Client: My target is a redox-active protein (C_GCAxxG_C_C) from Fibrobacter, and I have a 64-residue minibinder for it. What surface does the binder cover?

Target sequence: MSEKISEIAKVYHKEHGNCAVSVTYGYWRAQGKSEEEALALAMEVKQFSGGRAPDGTCGALHAAKLLAPQDAAKLVEIFQQGAKGCTRCQEIRPNAVIPCNRCVELAGEALDSLKK

Starting binder: SADRQVEILKELMRDMGVDPNDPRYRRLLALYRAIVENNPNMSSEQLIALHEMFRAMIDAMLAQ

Predicted complex (target, then binder):
Amino acid sequence: MSEKISEIAKVYHKEHGNCAVSVTYGYWRAQGKSEEEALALAMEVKQFSGGRAPDGTCGALHAAKLLAPQDAAKLVEIFQQGAKGCTRCQEIRPNAVIPCNRCVELAGEALDSLKK
Amino acid sequence: SADRQVEILKELMRDMGVDPNDPRYRRLLALYRAIVENNPNMSSEQLIALHEMFRAMIDAMLAQ
């Protein structure tokens, strides 16, 4: 019955953009933080979208790894399965592997699957 | 404990030459605390990686 990170993040991304912010916002909202609190925390990661994360990592995946560092290796594995092995924005976007909104959804799904 | 981990990040910030009490870092420290509270069993390698990510965020704030 809990709200899913993937659904909140996907909706936020469609309305506002920024992959890293969207995943982070969804994460904190799903944990019960208010819209204002979740957004304040999410704005701290806004620079990591658009291929600006270290090594060009997808901003959505980077945000997930930041939020759940104990599970980082598993998050990468789950994300890669949905992104045909890719982890970098510059692998995904030029080859049309998946759209950015799907990257956000995937990162959220990975986080959802590792909750509890 | 989250308190101990937050103090470790503050020391890293001081080593970088930034004041952890500066209000511009308030939300960044709150984010760090919330992450550590949700991830109490990080290995040393995972904690080092987390600190590198926060160092990058602080560096970006300093470049502005």
């Amino acid at each position: 019955m809990s709200e899913k990170i993937s659904e909140i993040a996907k909706v936020y991304h469609k309305e506002h953009g920024n992959c890293a912010v969207s995943v982070t916002y969804g994460y904190w909202r799903a944990q019960g933080k208010s819209e204002e609190e979740a957004l304040a925390l999410a704005m701290e990661v806004k620079q990591f979208s658009g291929g600006r994360a270290p090594d060009g990592t997808c901003g959505a995946l980077h945000a997930a790894k930041l939020l759940a560092p104990q599970d980082a290796a598993k998050l990468v594995e789950i994300f890669q399965q949905g992104a045909k092995g890719c982890t970098r924005c510059q692998e995904i976007r030029p080859n049309a592997v998946i759209p950015c909104n799907r990257c956000v959804e995937l990162a959220g799904e990975a986080l959802d699957s590792l909750k509890k | 404990s989250a308190d101990r981990q937050v103090e470790i990040l503050k020391e890293l910030m001081r080593d970088m030459g930034v004041d952890p009490n500066d209000p511009r870092y308030r939300r960044l420290l709150a984010l760090y605390r919330a992450i550590v509270e949700n991830n109490p069993n990080m290995s040393s390698e995972q904690l080092i990686a987390l600190h590198e990510m926060f160092r990058a965020m602080i560096d970006a704030m300093l470049a502005q």

Consultant: It covers a helical patch where the target's hydrophobic Trp28, Leu41 and Leu66 lie among Tyr27, Gln31, Glu44 and His62, plus loops at Gln47 to Phe48 and Ala68 to Gln70. The binder meets it with helices 2 and 3 and the loop between them. All structures and binding changes here are predictions, not measurements. Each mutant is made from, and compared with, the best design so far, called the reference.

Client: How does N39Q+M57I alter the interaction?

Consultant: The binder's loop residue Asn39 hydrogen-bonds to the target backbone at Leu67 and Gln70, while Met57 in helix 3 rests on target Phe48 and Leu66. The predicted interaction is greatly diminished. Gln39 still bonds to Gln70, but the asparagine's backbone bonds are gone, as is one from binder Met42 to Gln70. Ile57 keeps only Phe48. The longer glutamine may disturb the loop's fit, though the two mutations cannot be separated here.

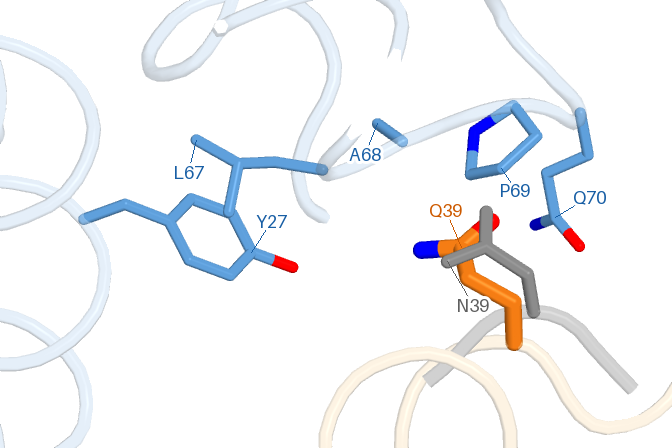
N39Q is shown with the old side chain in gray, the new one in orange, and target Tyr27 and Leu67 to Gln70 in blue. Here and below, any dashes link polar atoms that lie close in one sampled model; some don't hold up in repeat predictions, and the text doesn't count them.

Client: I'm deciding whether to order F54V. Is it expected to bind better or worse?

Consultant: Binder Phe54, in helix 3, leans on target Leu66. Predicted binding is about the same, so the reference stays. Valine makes no lasting target contact, and binder Met57 shifts from target Leu66 to Glu44. The ring's contact appears to be worth little.

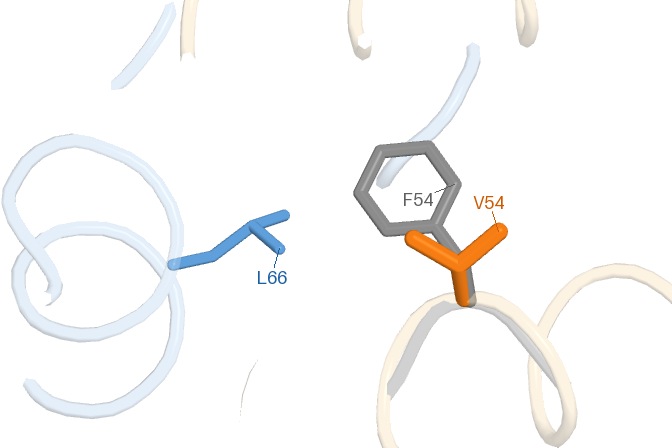
F54V is shown beside target Leu66.

Client: Which is predicted to bind more tightly, F54I or the reference?

Consultant: This replaces the same ring on target Leu66 with a side chain one carbon larger than valine. The two designs look equivalent in the predictions. Ile54 only grazes Leu66, and binder Met57 makes the same shift, again suggesting that this position need not be aromatic.

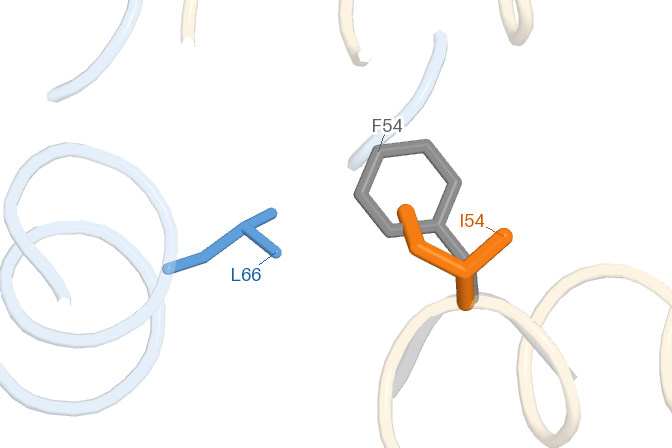
F54I is shown beside target Leu66.

Client: Is N39H an improvement?

Consultant: Besides making its backbone bonds, binder Asn39 nestles against target Ala68, Pro69 and Gln70. The mutant is a large predicted step backward. It cannot be placed reliably on the target, so its contacts are unknown. A rigid imidazole ring probably cannot reproduce the small amide's hydrogen-bond geometry.

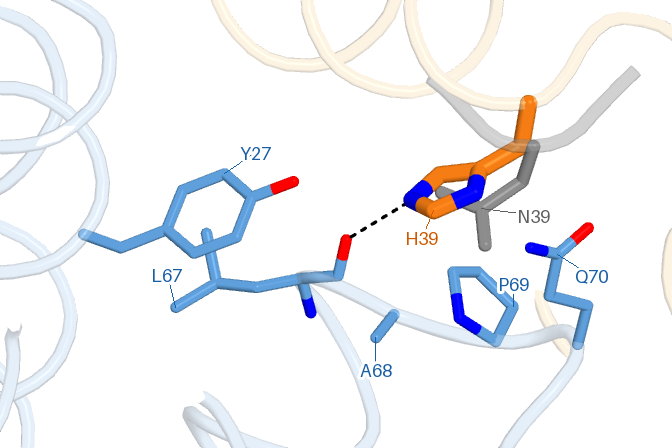
N39H is shown with target Tyr27 and Leu67 to Gln70.

Client: What does A34P do to the interaction?

Consultant: Binder Ala34, in helix 2, sits against target Trp28. The computed interaction is sharply diminished. Pro34 still touches Trp28, but binder Leu31 loses target Trp28 and Leu41, and binder Arg27 loses target Ala40. Helix 3 picks up contacts with target Pro54, Lys65 and Pro69. Proline lacks the backbone NH that a helix relies on, so it probably distorts helix 2 and shifts the binder.

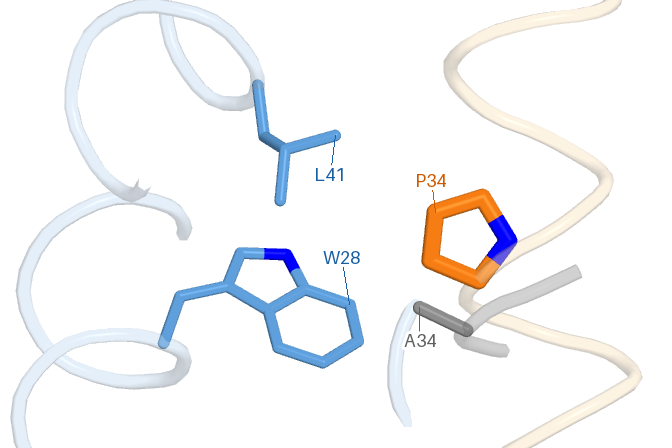
A34P is shown with target Trp28 and Leu41.

Client: If I order A30L+N39Q, is the expected binding better or worse?

Consultant: Binder Ala30, in helix 2, just brushes target Leu41, and Asn39 holds the target backbone at Leu67 and Gln70. Expect much worse; predicted binding drops steeply. No dependable bound arrangement emerges. The earlier mutants make position 39 the suspect, but this pair does not isolate it.

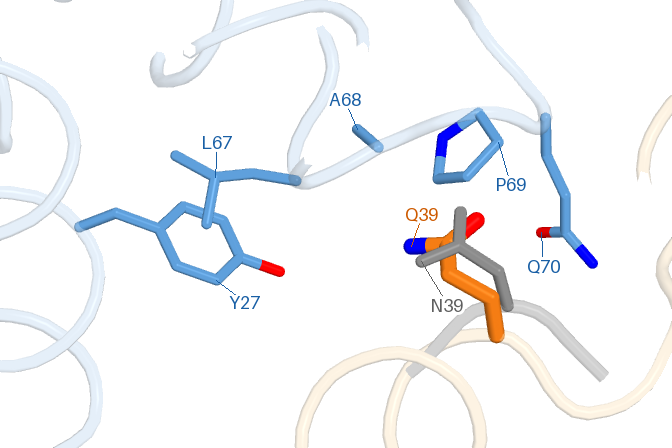
The N39Q mutation of this pair is shown with target Tyr27 and Leu67 to Gln70.

Client: Compare Q46L with the reference. Which is expected to bind more tightly?

Consultant: Binder Gln46, in helix 3, lies against target Gln70 and hydrogen-bonds to its backbone. The reference is predicted to bind more tightly. Leu46 touches target Pro69 and Gln70, but its side chain cannot make that bond, and binder Asn39 loses its hold on Ala68 and Gln70. New contacts, from binder Asn38 to target Trp28 and from the binder's Pro40 backbone to Gln70, apparently do not compensate for the disturbed polar network.

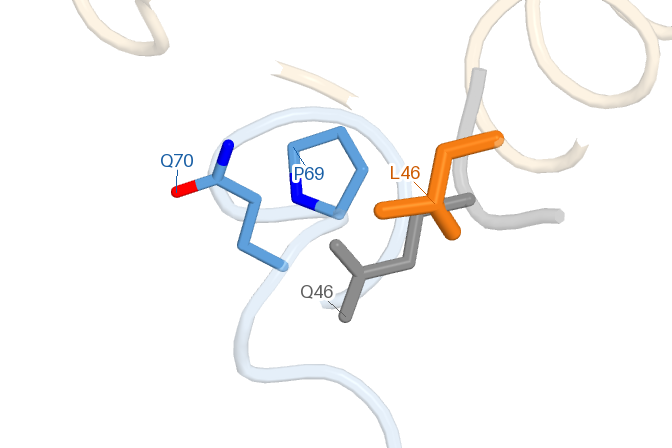
Q46L is shown with target Pro69 and Gln70.

Client: Does N38R+M57D improve on the reference?

Consultant: Binder Asn38, in helix 2, hydrogen-bonds to target Tyr27 and Gln31, and Met57 covers target Phe48 and Leu66. No, it is a major step backward in predicted binding, with no trustworthy placement on the target. Arginine may be too long for the polar site, and aspartate would bring charge against hydrophobic residues. Either or both could be responsible.

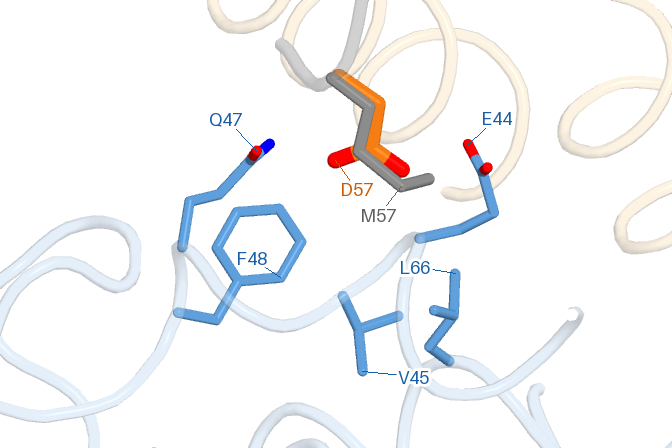
M57D, with the mutant laid onto the reference's pose, is shown near target Glu44, Val45, Gln47, Phe48 and Leu66.

Client: How does L28A change the interaction?

Consultant: Binder Leu28, in helix 2, makes only glancing contact with target Glu44. The modelled interaction is diminished. Ala28 grazes Glu44 too, and binder Met57 moves from target Leu66 to Glu44, as it does harmlessly in the position 54 mutants. The contacts don't explain this loss.

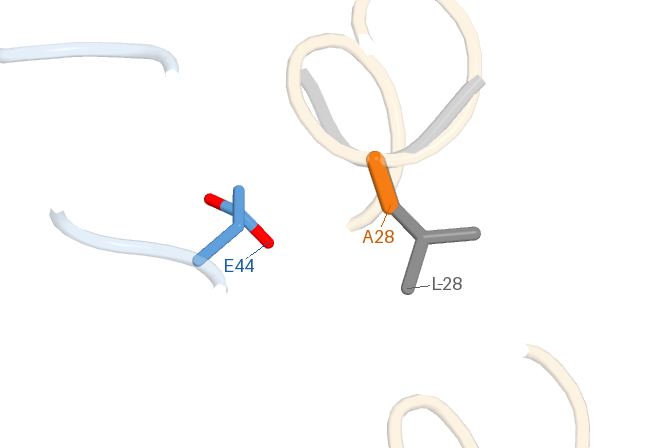
L28A is shown beside target Glu44.

Client: I'm considering L31V. Better or worse?

Consultant: Binder Leu31 reaches from helix 2 to target Trp28 and Leu41. Far worse; computed binding falls heavily. How the mutant would sit is uncertain. Valine is shorter and less comfortable in a helix, so it probably fails to fill this hydrophobic patch.

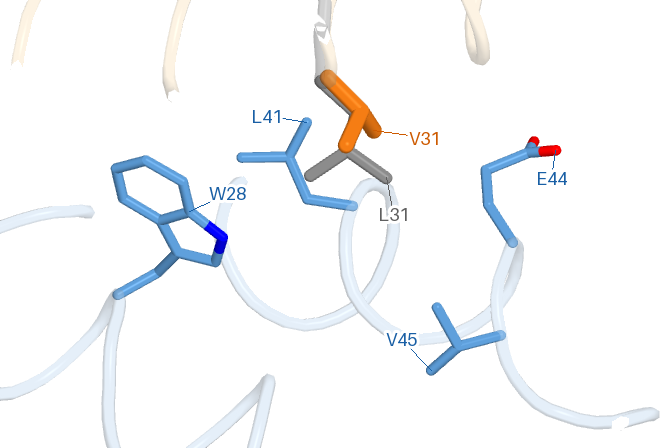
L31V is shown with target Trp28, Leu41, Glu44 and Val45.

Client: Between I35M and the reference, which is predicted to hold the target more tightly?

Consultant: Binder Ile35, in helix 2, fits against target Leu66 and Pro69. The reference, by a wide predicted margin. The mutant has no well-defined bound position. Methionine is also hydrophobic, but longer and more flexible, which suggests that isoleucine's compact, branched shape matters here.

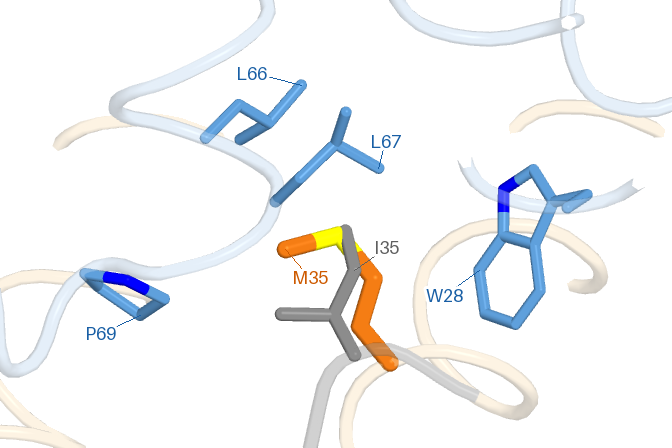
I35M is shown with target Trp28, Leu66, Leu67 and Pro69.

Client: Is M42Y an improvement?

Consultant: Met42, in the binder's loop, lies on target Pro69 and Gln70, and its backbone hydrogen-bonds to Gln70. No, it is a big predicted setback. The complex is too uncertain to read contacts from, but a broad, stiff ring may not fit where methionine can bend around the target's loop.

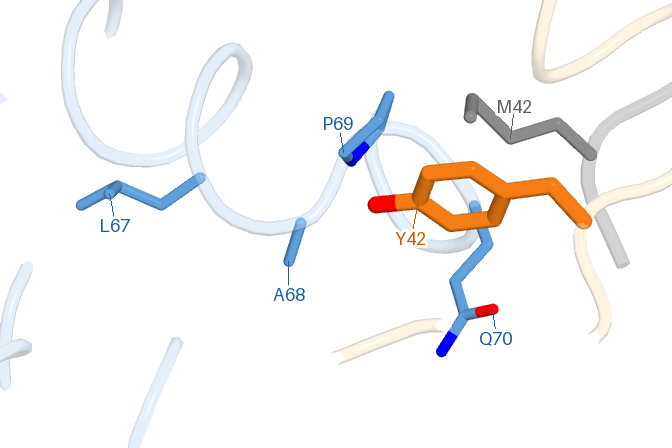
M42Y is shown with target Leu67 to Gln70.

Client: What effect does N38Y have on the interaction?

Consultant: It removes the binder amide that bonds to target Tyr27 and Gln31. The predicted interaction is strongly diminished, and no convincing complex emerges. Tyrosine carries its polar group much farther from the backbone, so it probably overshoots those partners, as arginine may in the earlier pair.

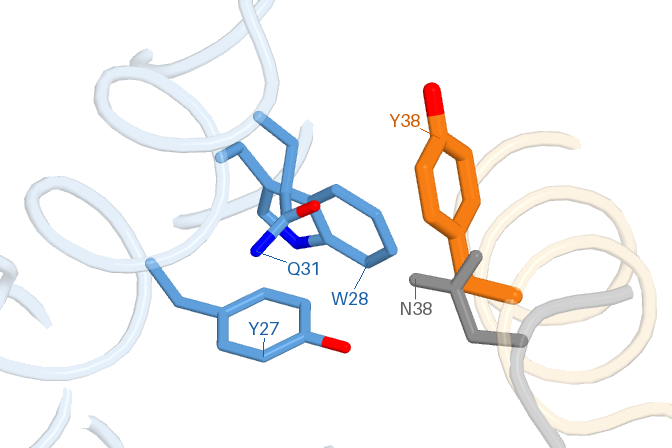
N38Y is shown with target Tyr27, Trp28 and Gln31.

Client: Before I order N21D+Y25F, is it predicted to bind better or worse?

Consultant: Binder Asn21 is in a loop and Tyr25 in helix 2, and neither consistently touches the target. Expected binding is about the same, so the reference stays. Asp21 and Phe25 also remain off the interface, which probably explains the indifference.

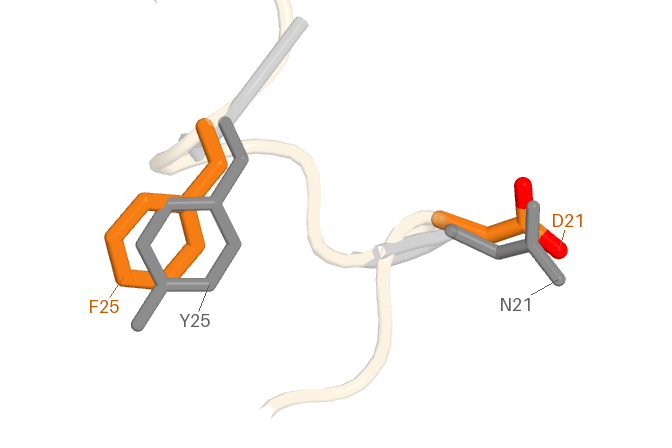
N21D+Y25F is shown, with no target residue near enough to draw.

Client: Which is expected to bind more tightly, M53I+M57I or the reference?

Consultant: In binder helix 3, Met53 touches target His62 and Leu66, and Met57 touches target Phe48 and Leu66. The mutant is predicted to bind more tightly and becomes the reference. Ile53 keeps both partners and adds Phe48, Ile57 keeps only Phe48, and binder Leu28 settles against target Glu44. The less flexible isoleucines may fit this patch with less loss of freedom, though neither can take the credit alone. Since M57I is acceptable here, N39Q looks the likelier culprit in the first mutant.

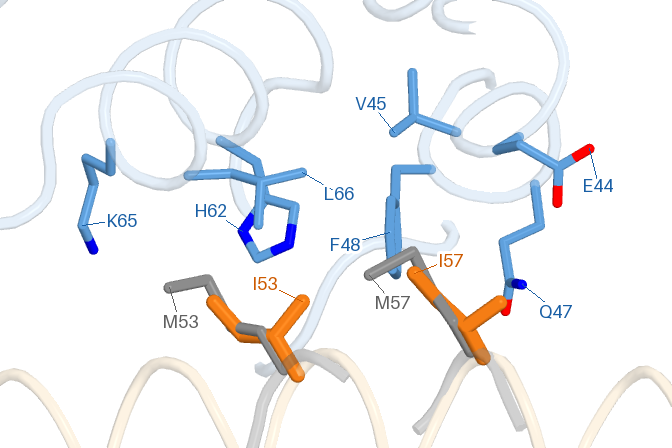
M53I+M57I is shown with target residues including Glu44, Phe48, His62 and Leu66.

Client: Is A60N an improvement over this new reference?

Consultant: Binder Ala60, in helix 3, hardly reaches target Gln47. Yes, it is a predicted improvement, and it is carried forward. Asn60 now rests against Gln47. A somewhat longer polar side chain plausibly closes a gap beside a polar neighbour, although no hydrogen bond is evident.

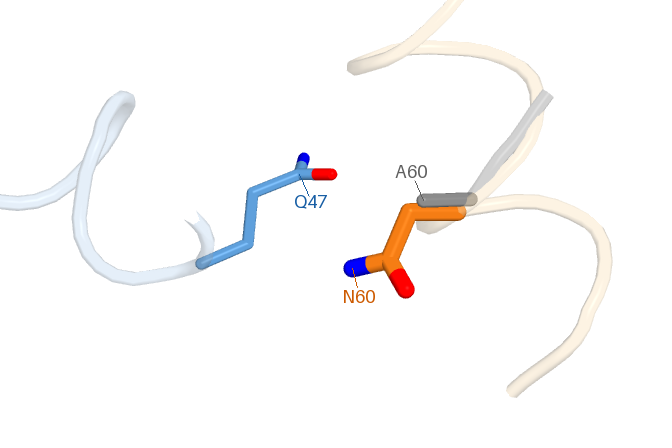
A60N is shown beside target Gln47.

Client: How does N41G+Q46D alter the interaction?

Consultant: The binder's loop residue Asn41 bonds through its backbone to target Gln70, and in this reference binder Gln46 bonds to the target backbone at Pro69 and Gln70. The computed interaction is diminished, so the pair is dropped. Gly41 keeps its backbone bond, but Asp46 touches Pro69 and Gln70 without bonding. Binder Asn39 again loses Ala68 and Gln70, while binder Asn38 gains target Trp28. The resemblance to Q46L points to aspartate, which is shorter and lacks glutamine's hydrogen-bond donor, though glycine could also loosen the loop.

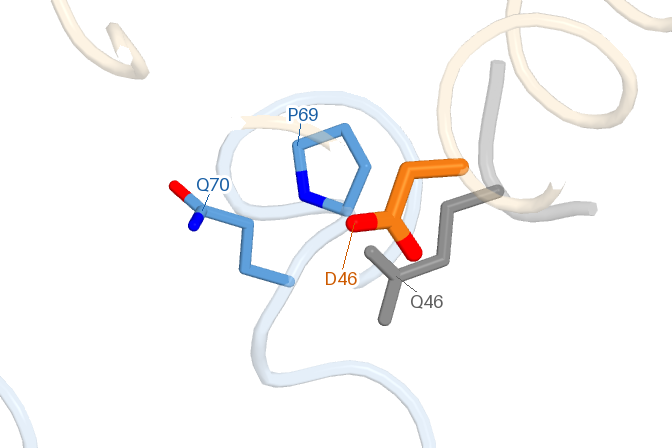
The Q46D mutation of this pair is shown with target Pro69 and Gln70.

Client: I'm weighing an order for M61K. Better or worse?

Consultant: Binder Met61, in helix 3, only skims target Glu44. Better; predicted binding improves, and this mutant becomes the reference. Lys61 forms a salt bridge with Glu44. The gain probably comes from placing a long, positively charged side chain within reach of that carboxylate.

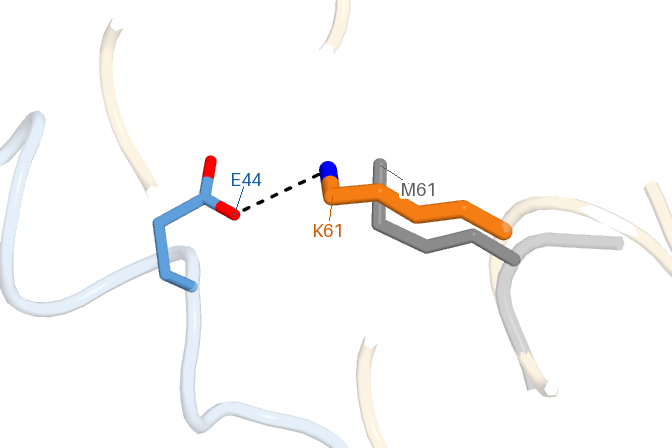
M61K is shown beside target Glu44.

Client: Compare A30L with the reference. Which is predicted to be tighter?

Consultant: Binder Ala30 lies at the fringe of target Leu41. Neither; their predicted binding looks equivalent, and alanine stays. Leu30 still makes only faint contact, so the extra bulk seems to go unused. That also points to N39Q as the problem in A30L+N39Q, although the reference differs.

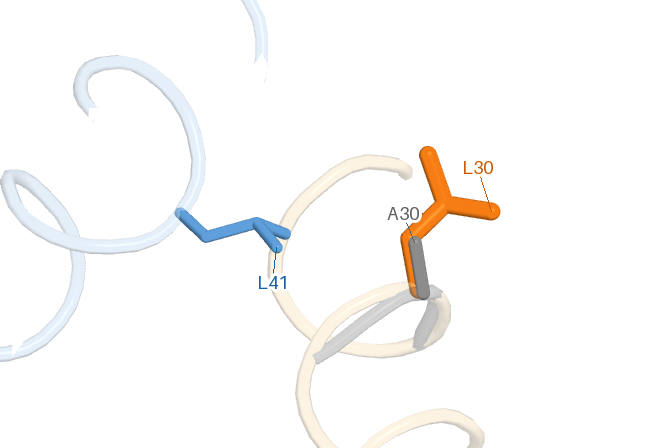
A30L is shown beside target Leu41.

Client: Which design comes out best overall?

Consultant: The one carrying M53I+M57I+A60N+M61K. It is predicted to bind far better than the starting binder, and its interface is modelled with confidence.

Final binder: SADRQVEILKELMRDMGVDPNDPRYRRLLALYRAIVENNPNMSSEQLIALHEIFRAIIDNKLAQ

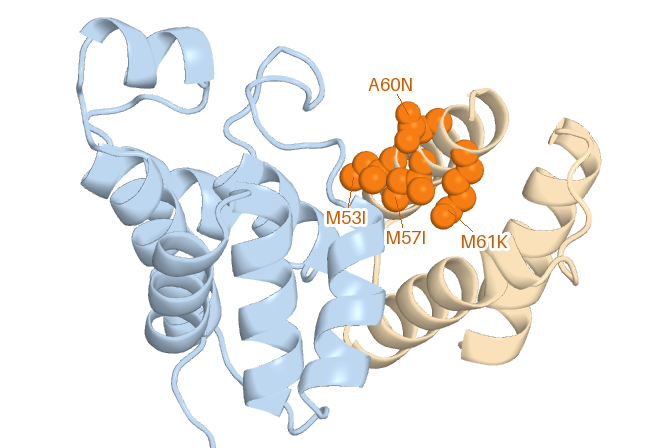
The whole final complex is shown with the target in pale blue, the binder in pale orange, and the side chains that differ from the start as orange spheres.

Client: So what does this target want from a binder?

Consultant: On binder helix 2, the predictions favor closely fitted hydrophobic residues: Leu31 on target Trp28 and Leu41, Ala34 on Trp28, and Ile35 on target Leu66 and Pro69. They disfavor valine at 31, proline at 34 and methionine at 35. They also prefer leucine to alanine at 28, for unclear reasons.

Around the binder's loop, they favor amides with the reach to make specific hydrogen bonds: Asn38 for target Tyr27 and Gln31, and Asn39 and Gln46 for the target backbone from Leu67 to Gln70, with flexible Met42 alongside. They argue against the aromatic rings tried at 38, 39 and 42, against losing the amide at 46, and probably against lengthening Asn39 to glutamine.

On binder helix 3, where all the predicted gains lie, they favor the Ile53 and Ile57 pair over the target's Phe48, His62 and Leu66 patch, a modest polar residue at 60 beside target Gln47, and a positive charge at 61 facing target Glu44. Binder positions 21, 25, 30 and 54 tolerate the mutations tried, with no predicted benefit.